Scientist: Which surface of the target does the binder cover?

Colleague: It lies across several strands and the loops and helices beside them, where charged side chains surround hydrophobic and aromatic patches. The target is a predicted GNAT-superfamily acetyltransferase from Micromonospora. No binder here has been made or tested, so structures and outcomes alike are computed.

Scientist: This is the target sequence: MSSEEQALVAEELIDSVERGRFELYRDGELVGWLYYTHLKPNRYALRHTEVESSHQHQGVAGAMVRRVFDEIRAREGTITAICPFVVEFLSRTTTYADLIDARHPGYSDRAAAESAQAKTGG

And this is the starting design, a 65-residue minibinder with two helices joined by a loop: SEEKKKKLKELKKEIGFAIELAKEIITVQIKHIKRQIKKGIPVSKYDIKFLIRMIKQLIRLLKLQ

Computed backbone of the complex, before any changes:
Amino acid sequence: MSSEEQALVAEELIDSVERGRFELYRDGELVGWLYYTHLKPNRYALRHTEVESSHQHQGVAGAMVRRVFDEIRAREGTITAICPFVVEFLSRTTTYADLIDARHPGYSDRAAAESAQAKTGG
Amino acid sequence: SEEKKKKLKELKKEIGFAIELAKEIITVQIKHIKRQIKKGIPVSKYDIKFLIRMIKQLIRLLKLQ
Repeated sequence: MSSEEQALVAEELIDSVERGRFELYRDGELVGWLYYTHLKPNRYALRHTEVESSHQHQGVAGAMVRRVFDEIRAREGTITAICPFVVEFLSRTTTYADLIDARHPGYSDRAAAESAQAKTGG
Repeated sequence: SEEKKKKLKELKKEIGFAIELAKEIITVQIKHIKRQIKKGIPVSKYDIKFLIRMIKQLIRLLKLQ
């Protein structure tokens, strides 16, 4: 099935510019969101991923990240990987390696990303 | 020594680059938060935490100047 067919079935990614986050909906329900900061030149610092508690262990985070990467590619943008989940996702595949910003790639190791988040009181 | 001089020059360039990046992020994040307040959209704690993190980083970098 194409990604357009999957979007028509149940799953939709929405860019909430006002909230500074991508939002994943399944059957009209908000199931996950990913906070970003949009920087020059057309660079997306992907900072924090959440999954609605009742939808955990259902592949939401992975599905959302793939759709976010596809969208950033369509926007001809790049990614700075800050969120530990995004860092881990990128470490397991080369499919989206071309999106990683050459100058500001972010973390390449999940443990480093997790340690950096802990230092900010989180 | 020549090696230490070269390493110091490289470090100063990296610090300068990091300062300009931190300034850009802080500026963008402040504009984002101000826009949310103007529109009555609740400001996320994750946007506040990220702004604070970047301000702390900028202060650390400025102390290395």

The first trial combines K39->R/Y46->E, one edit in each helix. How does it fare?

Colleague: Predicted binding is stronger. Binder R39 keeps the lysine's salt bridge to target E18. Binder E46 still rests against target Y35 and H48 but lacks the tyrosine's hydrogen bonds to target R47 and E50, and binder S44 loses its hydrogen bond to Y35. These contacts don't explain the gain, and neither edit can be credited alone. Both enter the running best.

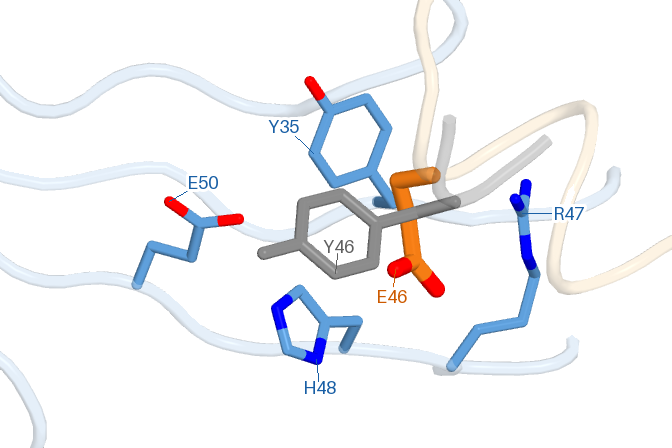
Binder Y46->E near target Y35, R47, H48 and E50, with the old side chain gray, the new one orange and target residues blue. Only one of the repeated predictions is pictured each time, with dashes for its possible hydrogen bonds; only those that persist from model to model count as bonds in the text.

Scientist: What about L21->N/V28->L, both in the first helix?

Colleague: The pair ranks far worse and is dropped. In the running best, binder L21 lies against target H104, and V28 against target T37 and L39. The variant has no reliable placement on the target. Asparagine may be too polar, or leucine too bulky for the valine's space.

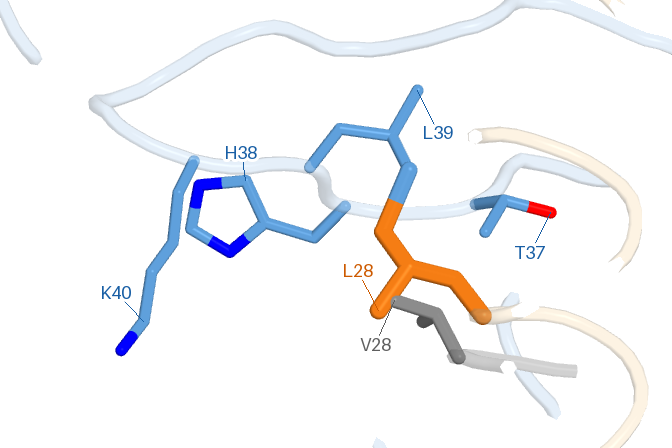
Binder V28->L beside target T37, H38, L39 and K40.

Scientist: And H32->R, further along that helix?

Colleague: That is computed to be favorable, and it is carried forward. The histidine rested on target R19. The arginine hydrogen-bonds to the backbone of target E18 and R19 and touches G20. Its longer reach seems to outweigh both the nearby positive charge of target R47 and the loss of binder Q36's hydrogen bond to the E18 backbone.

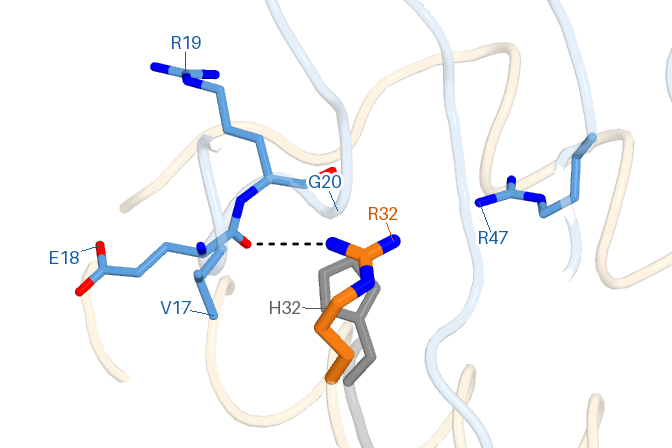
Binder H32->R with target E18, R19, G20 and R47.

Scientist: What does E46->N/R53->A do in the second helix?

Colleague: It is strongly disfavored by the calculation, so it is set aside. Binder E46 lay against target Y35 and H48, and binder R53 against target Q117 and T120. Asparagine removes a negative charge near target E50, but both side chains get shorter, which may cost packing. With the binding pose uncertain, the cause stays open.

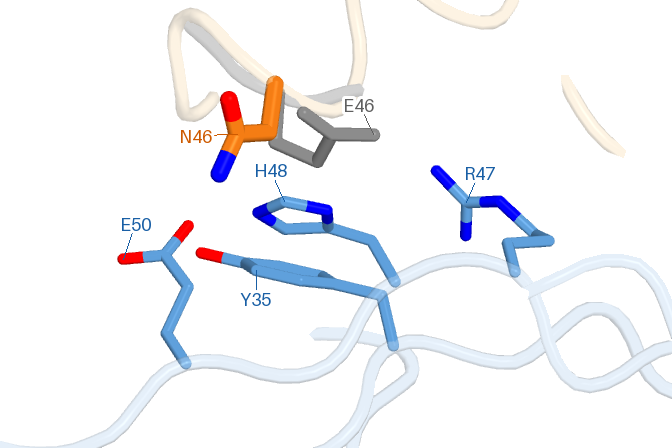
Binder E46->N, overlaid on the earlier pose, near target Y35, R47, H48 and E50.

Scientist: How about R32->F/R60->Q?

Colleague: This ranks better and becomes the running best. Binder F32 trades the arginine's hydrogen bonds for packing across target E18, R19 and G20, and binder Q36 regains its bond to the E18 backbone. The charge clash with target R47 also disappears. Binder R60 only grazed target K119, and Q60 has no lasting contact. The ring is a plausible source of the gain, though the edits aren't separated here.

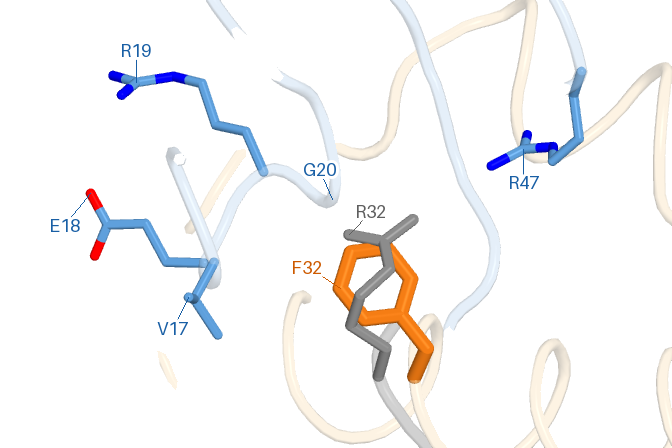
Binder R32->F with target E18, R19, G20 and R47.

Scientist: What happens with F50->H, in the second helix?

Colleague: Predicted binding is much weaker, and F50 stays. This binder phenylalanine sits against target R47 and I82, where a nonpolar ring can cover both the arginine's flat face and the isoleucine. The smaller, more polar histidine probably does that poorly, and the complex no longer has a dependable pose.

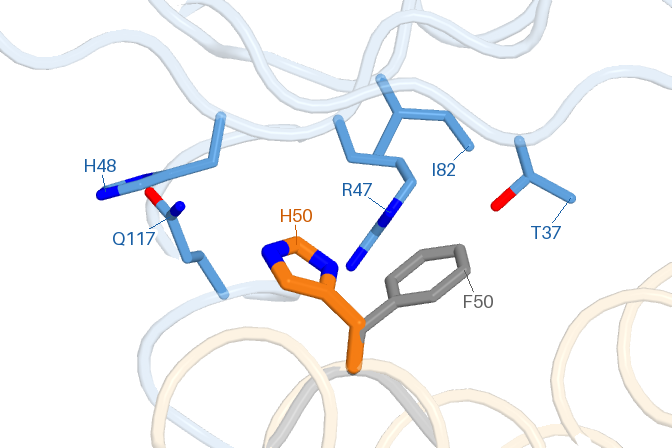
Binder F50->H, overlaid on the earlier pose, near target R47, H48 and I82.

Scientist: And R53->T/Q57->R, a helical turn apart?

Colleague: The pair ranks worse and isn't kept. Binder R53 lies along target Q117 and T120 and hydrogen-bonds to T120, whereas threonine retains only the T120 packing. Binder position 57 just brushes target Y107 with either residue. Lost reach at 53 is the likelier cause, though it isn't isolated.

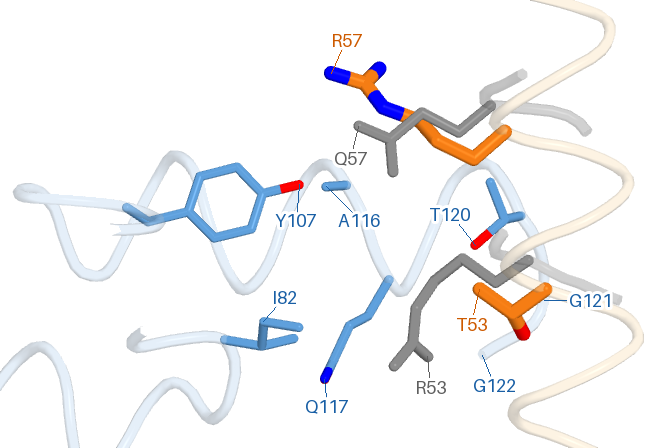
Binder R53->T/Q57->R near target Y107, Q117 and T120.

Scientist: What comes of E24->W/E46->Q, one in each helix?

Colleague: It is predicted to be strongly deleterious and is discarded. Binder E24 leans on target L39 and forms a salt bridge with target R43, which tryptophan cannot do. Glutamine preserves the size of binder E46, beside target Y35 and H48, but removes its charge. No trustworthy pose emerges, and either edit could be responsible.

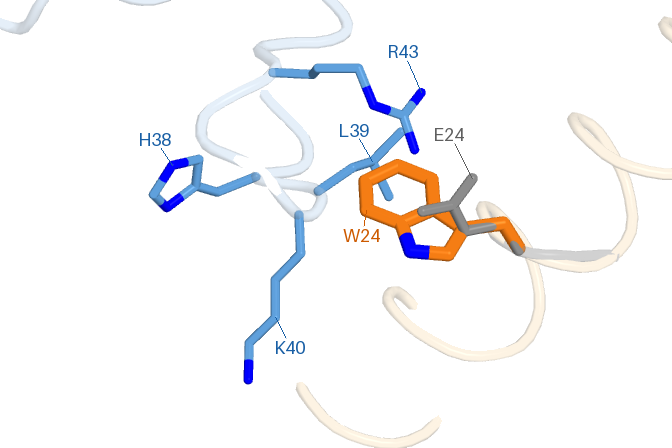
Binder E24->W, overlaid on the earlier pose, near target L39, K40 and R43.

Scientist: How does L21->H/F50->L compare?

Colleague: It ranks far below the running best, which stands. Binder L21's contact with target H104 and binder F50's with target R47 and I82 are both at stake, and the variant can't be placed reliably. Leucine is hydrophobic but lacks a flat ring, which may matter at 50, although the histidine could also contribute.

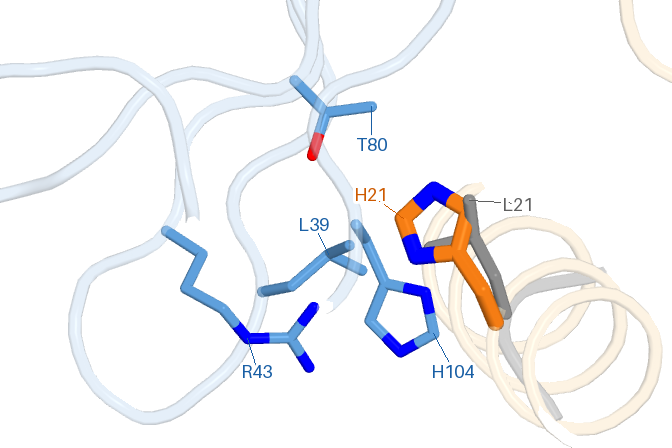
Binder L21->H, overlaid on the earlier pose, near target L39, T80 and H104.

Scientist: What about K49->T, in the second helix?

Colleague: That is predicted to be neutral, and it isn't adopted. Neither residue at binder position 49 keeps in contact with the target, which probably explains the tolerance. Binder K56 comes to rest on target T120, without apparent benefit.

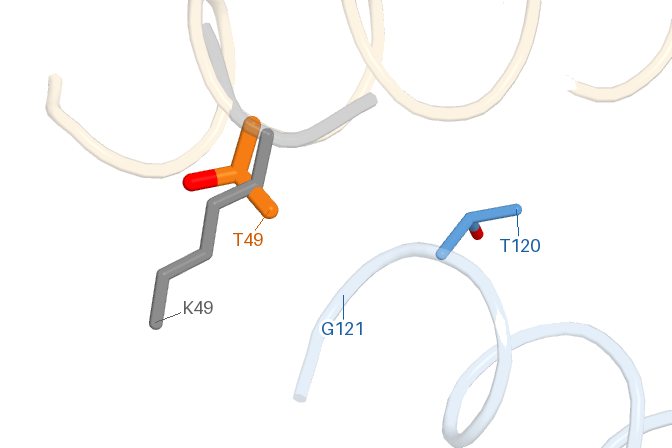
Binder K49->T with target T120 and G121.

Scientist: And E24->Y by itself?

Colleague: The calculation strongly disfavors it, so E24 remains. The glutamate's packing on target L39 and salt bridge to target R43 give way to an uncertain pose. This single edit shows that binder position 24 is sensitive, perhaps because a bulky neutral ring cannot replace an acid facing arginine.

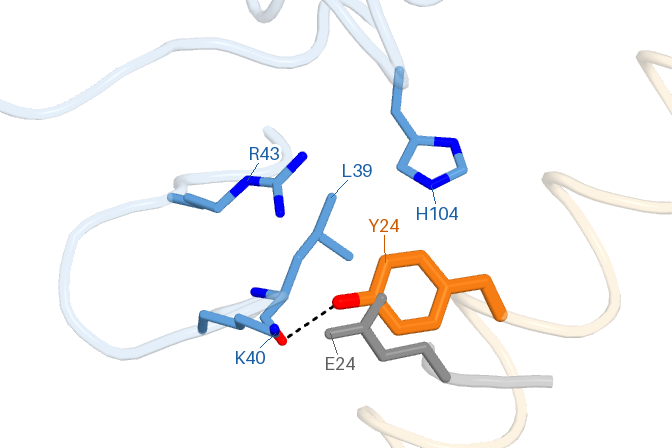
Binder E24->Y near target L39, K40 and R43.

Scientist: What does L21->A do?

Colleague: Predicted binding is about the same, and the running best keeps leucine. Alanine scarcely reaches target H104, but binder F17 now packs there, possibly compensating. Binder E20 also loses its salt bridge to target R103. The leucine's bulk appears dispensable, so the earlier losses involving position 21 can't simply be put down to missing leucine.

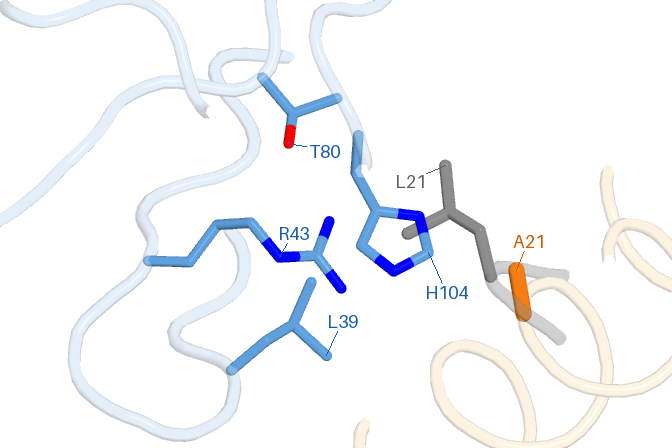
Binder L21->A near target L39, T80 and H104.

Scientist: How about D47->Y, early in the second helix?

Colleague: It is computed to be highly unfavorable and is rejected. Binder D47 forms a salt bridge with target R47, the arginine that binder F50 also touches. Tyrosine removes the charge and adds bulk, and either change might explain why no convincing pose remains.

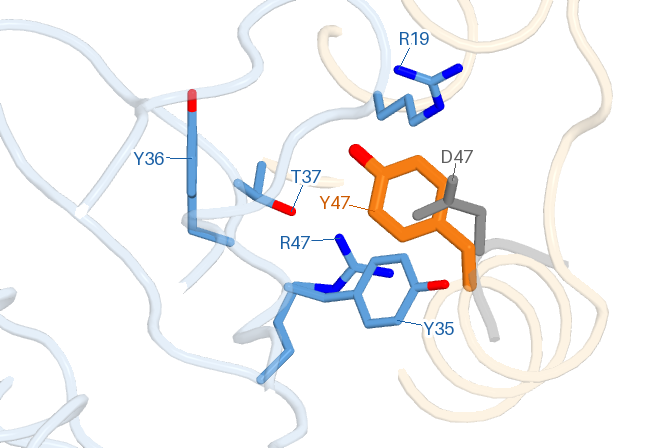
Binder D47->Y, overlaid on the earlier pose, near target Y35, T37 and R47.

Scientist: And E24->Q/D47->S?

Colleague: Predicted binding is far weaker, so neither is kept. These neutral residues cannot form the binder's salt bridges to target R43 and R47, and the pose is again unreliable. Neither adds bulk, which suggests that charge matters at one or both positions.

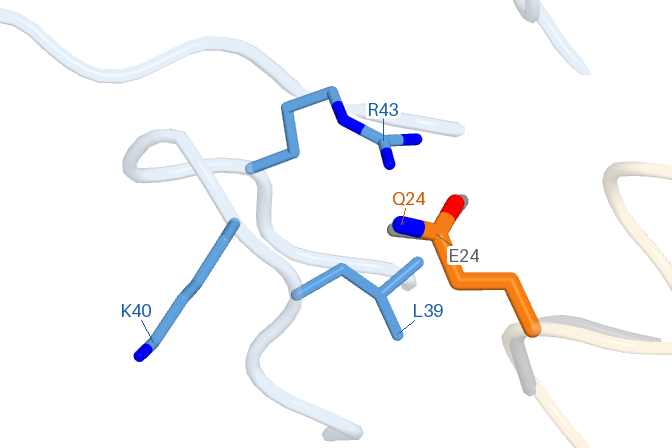
Binder E24->Q, overlaid on the earlier pose, near target L39, K40 and R43.

Scientist: What about S44->M/E46->H, in the loop and just after it?

Colleague: The pair ranks much worse and is left behind. Binder H46 hydrogen-bonds to target Y35 and R47 but loses the glutamate's contact with H48, while M44 gives up the serine's contact with Y35. Binder F17 gains a backbone hydrogen bond to target H104. However, binder E24 leaves target L39, Q29 loses its hydrogen bond to target T37, and F50 leaves target I82. The local gains seem to come with a poorer overall fit.

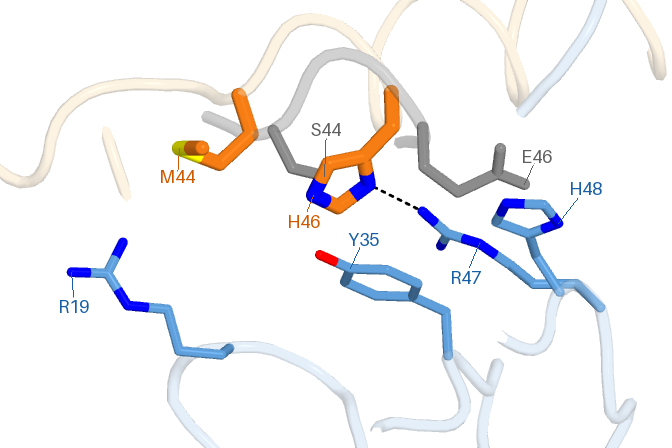
Binder S44->M/E46->H near target Y35, R47 and H48.

Scientist: How does L21->M/F50->D fare?

Colleague: It is predicted to be very deleterious, with no dependable pose, and is dropped. Methionine is a mild substitute for binder L21 beside target H104. Aspartate at binder position 50 could in principle pair with target R47, but offers little to hydrophobic target I82. That makes it the likelier cause, in line with F50->H.

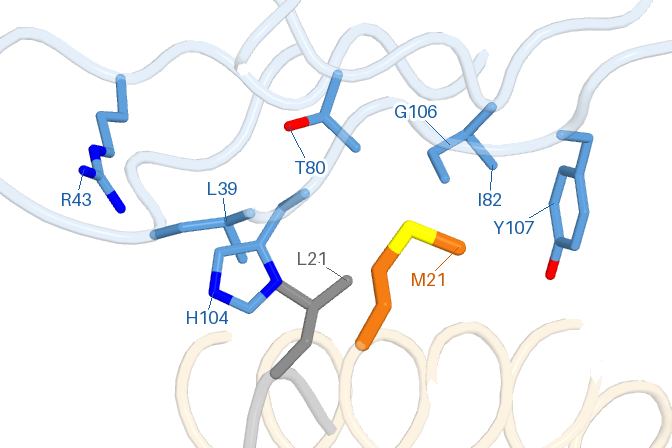
Binder L21->M near target L39, T80 and H104.

Scientist: And F32->Y, which adds a hydroxyl?

Colleague: That ranks far worse, and the running best is unchanged. Binder Y32 hydrogen-bonds to the backbone of target E18 but loses the phenylalanine's packing across E18, R19 and G20. Binder K56 picks up target T120. Accommodating the hydroxyl may pull the ring off its patch, though the contacts don't fully explain so large a drop.

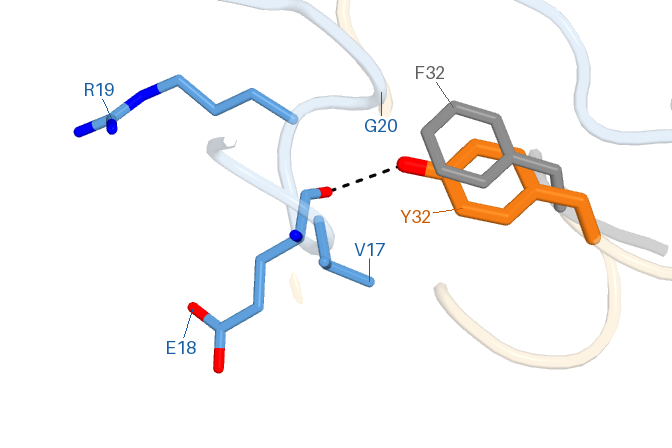
Binder F32->Y with target V17, E18, R19 and G20.

Scientist: What about F32->H, the starting residue?

Colleague: It is computed to be unfavorable, so F32 stays. Binder H32 touches only target R19, losing E18 and G20. This isolates an advantage of phenylalanine over histidine, probably from covering more of the patch.

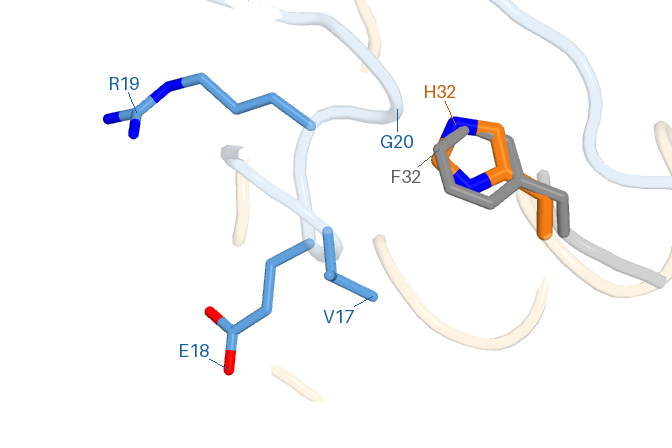
Binder F32->H with target V17, E18, R19 and G20.

Scientist: What does E20->Y do in the first helix?

Colleague: Predicted binding is much weaker, and the edit isn't kept. Binder E20 makes a salt bridge with target R103 and a hydrogen bond to target H104, while the tyrosine variant has no reliable pose. Since L21->A lost that salt bridge at no evident cost, the ring's bulk or the lost hydrogen bond may matter too.

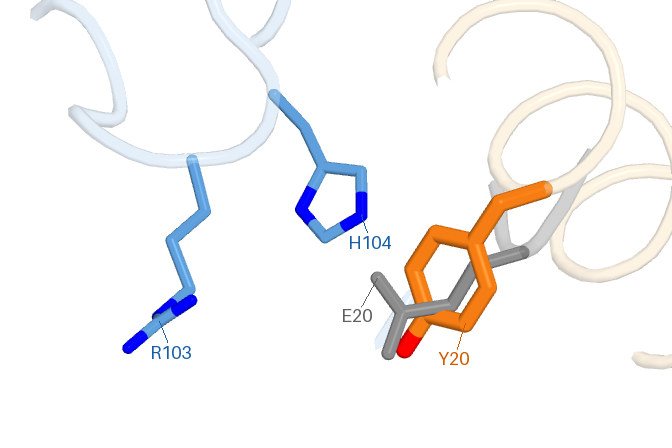
Binder E20->Y beside target R103 and H104.

Scientist: Which design is best overall?

Colleague: The one carrying H32->F/K39->R/Y46->E/R60->Q. It ranks far better than the start, and its interface is predicted with confidence. Its sequence is: SEEKKKKLKELKKEIGFAIELAKEIITVQIKFIKRQIKRGIPVSKEDIKFLIRMIKQLIQLLKLQ

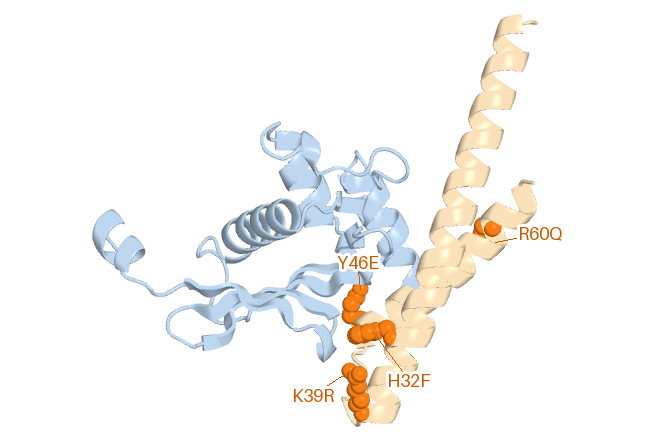
The final complex, with the target pale blue, the binder pale orange and side chains that differ from the start as orange spheres.

Scientist: So what does this target want from a binder?

Colleague: The predictions favor acids facing its arginines: binder E20 at target R103, E24 at R43 and D47 at R47. They also favor phenylalanine at binder position 32, over target E18, R19 and G20, and at 50, against target R47 and I82.

Less directly, they support binder V28 by target T37 and L39, E46 by target Y35 and H48, and a long R53 reaching target Q117 and T120, though those were only changed in pairs. Binder position 21 tolerates alanine, and 49 threonine.

The calculations argue against putting bulky rings in place of those acids, neutralizing binder E24 and D47 together, or swapping either phenylalanine for a more polar ring. Here, a new hydrogen bond is no assurance of stronger predicted binding when packing is lost with it.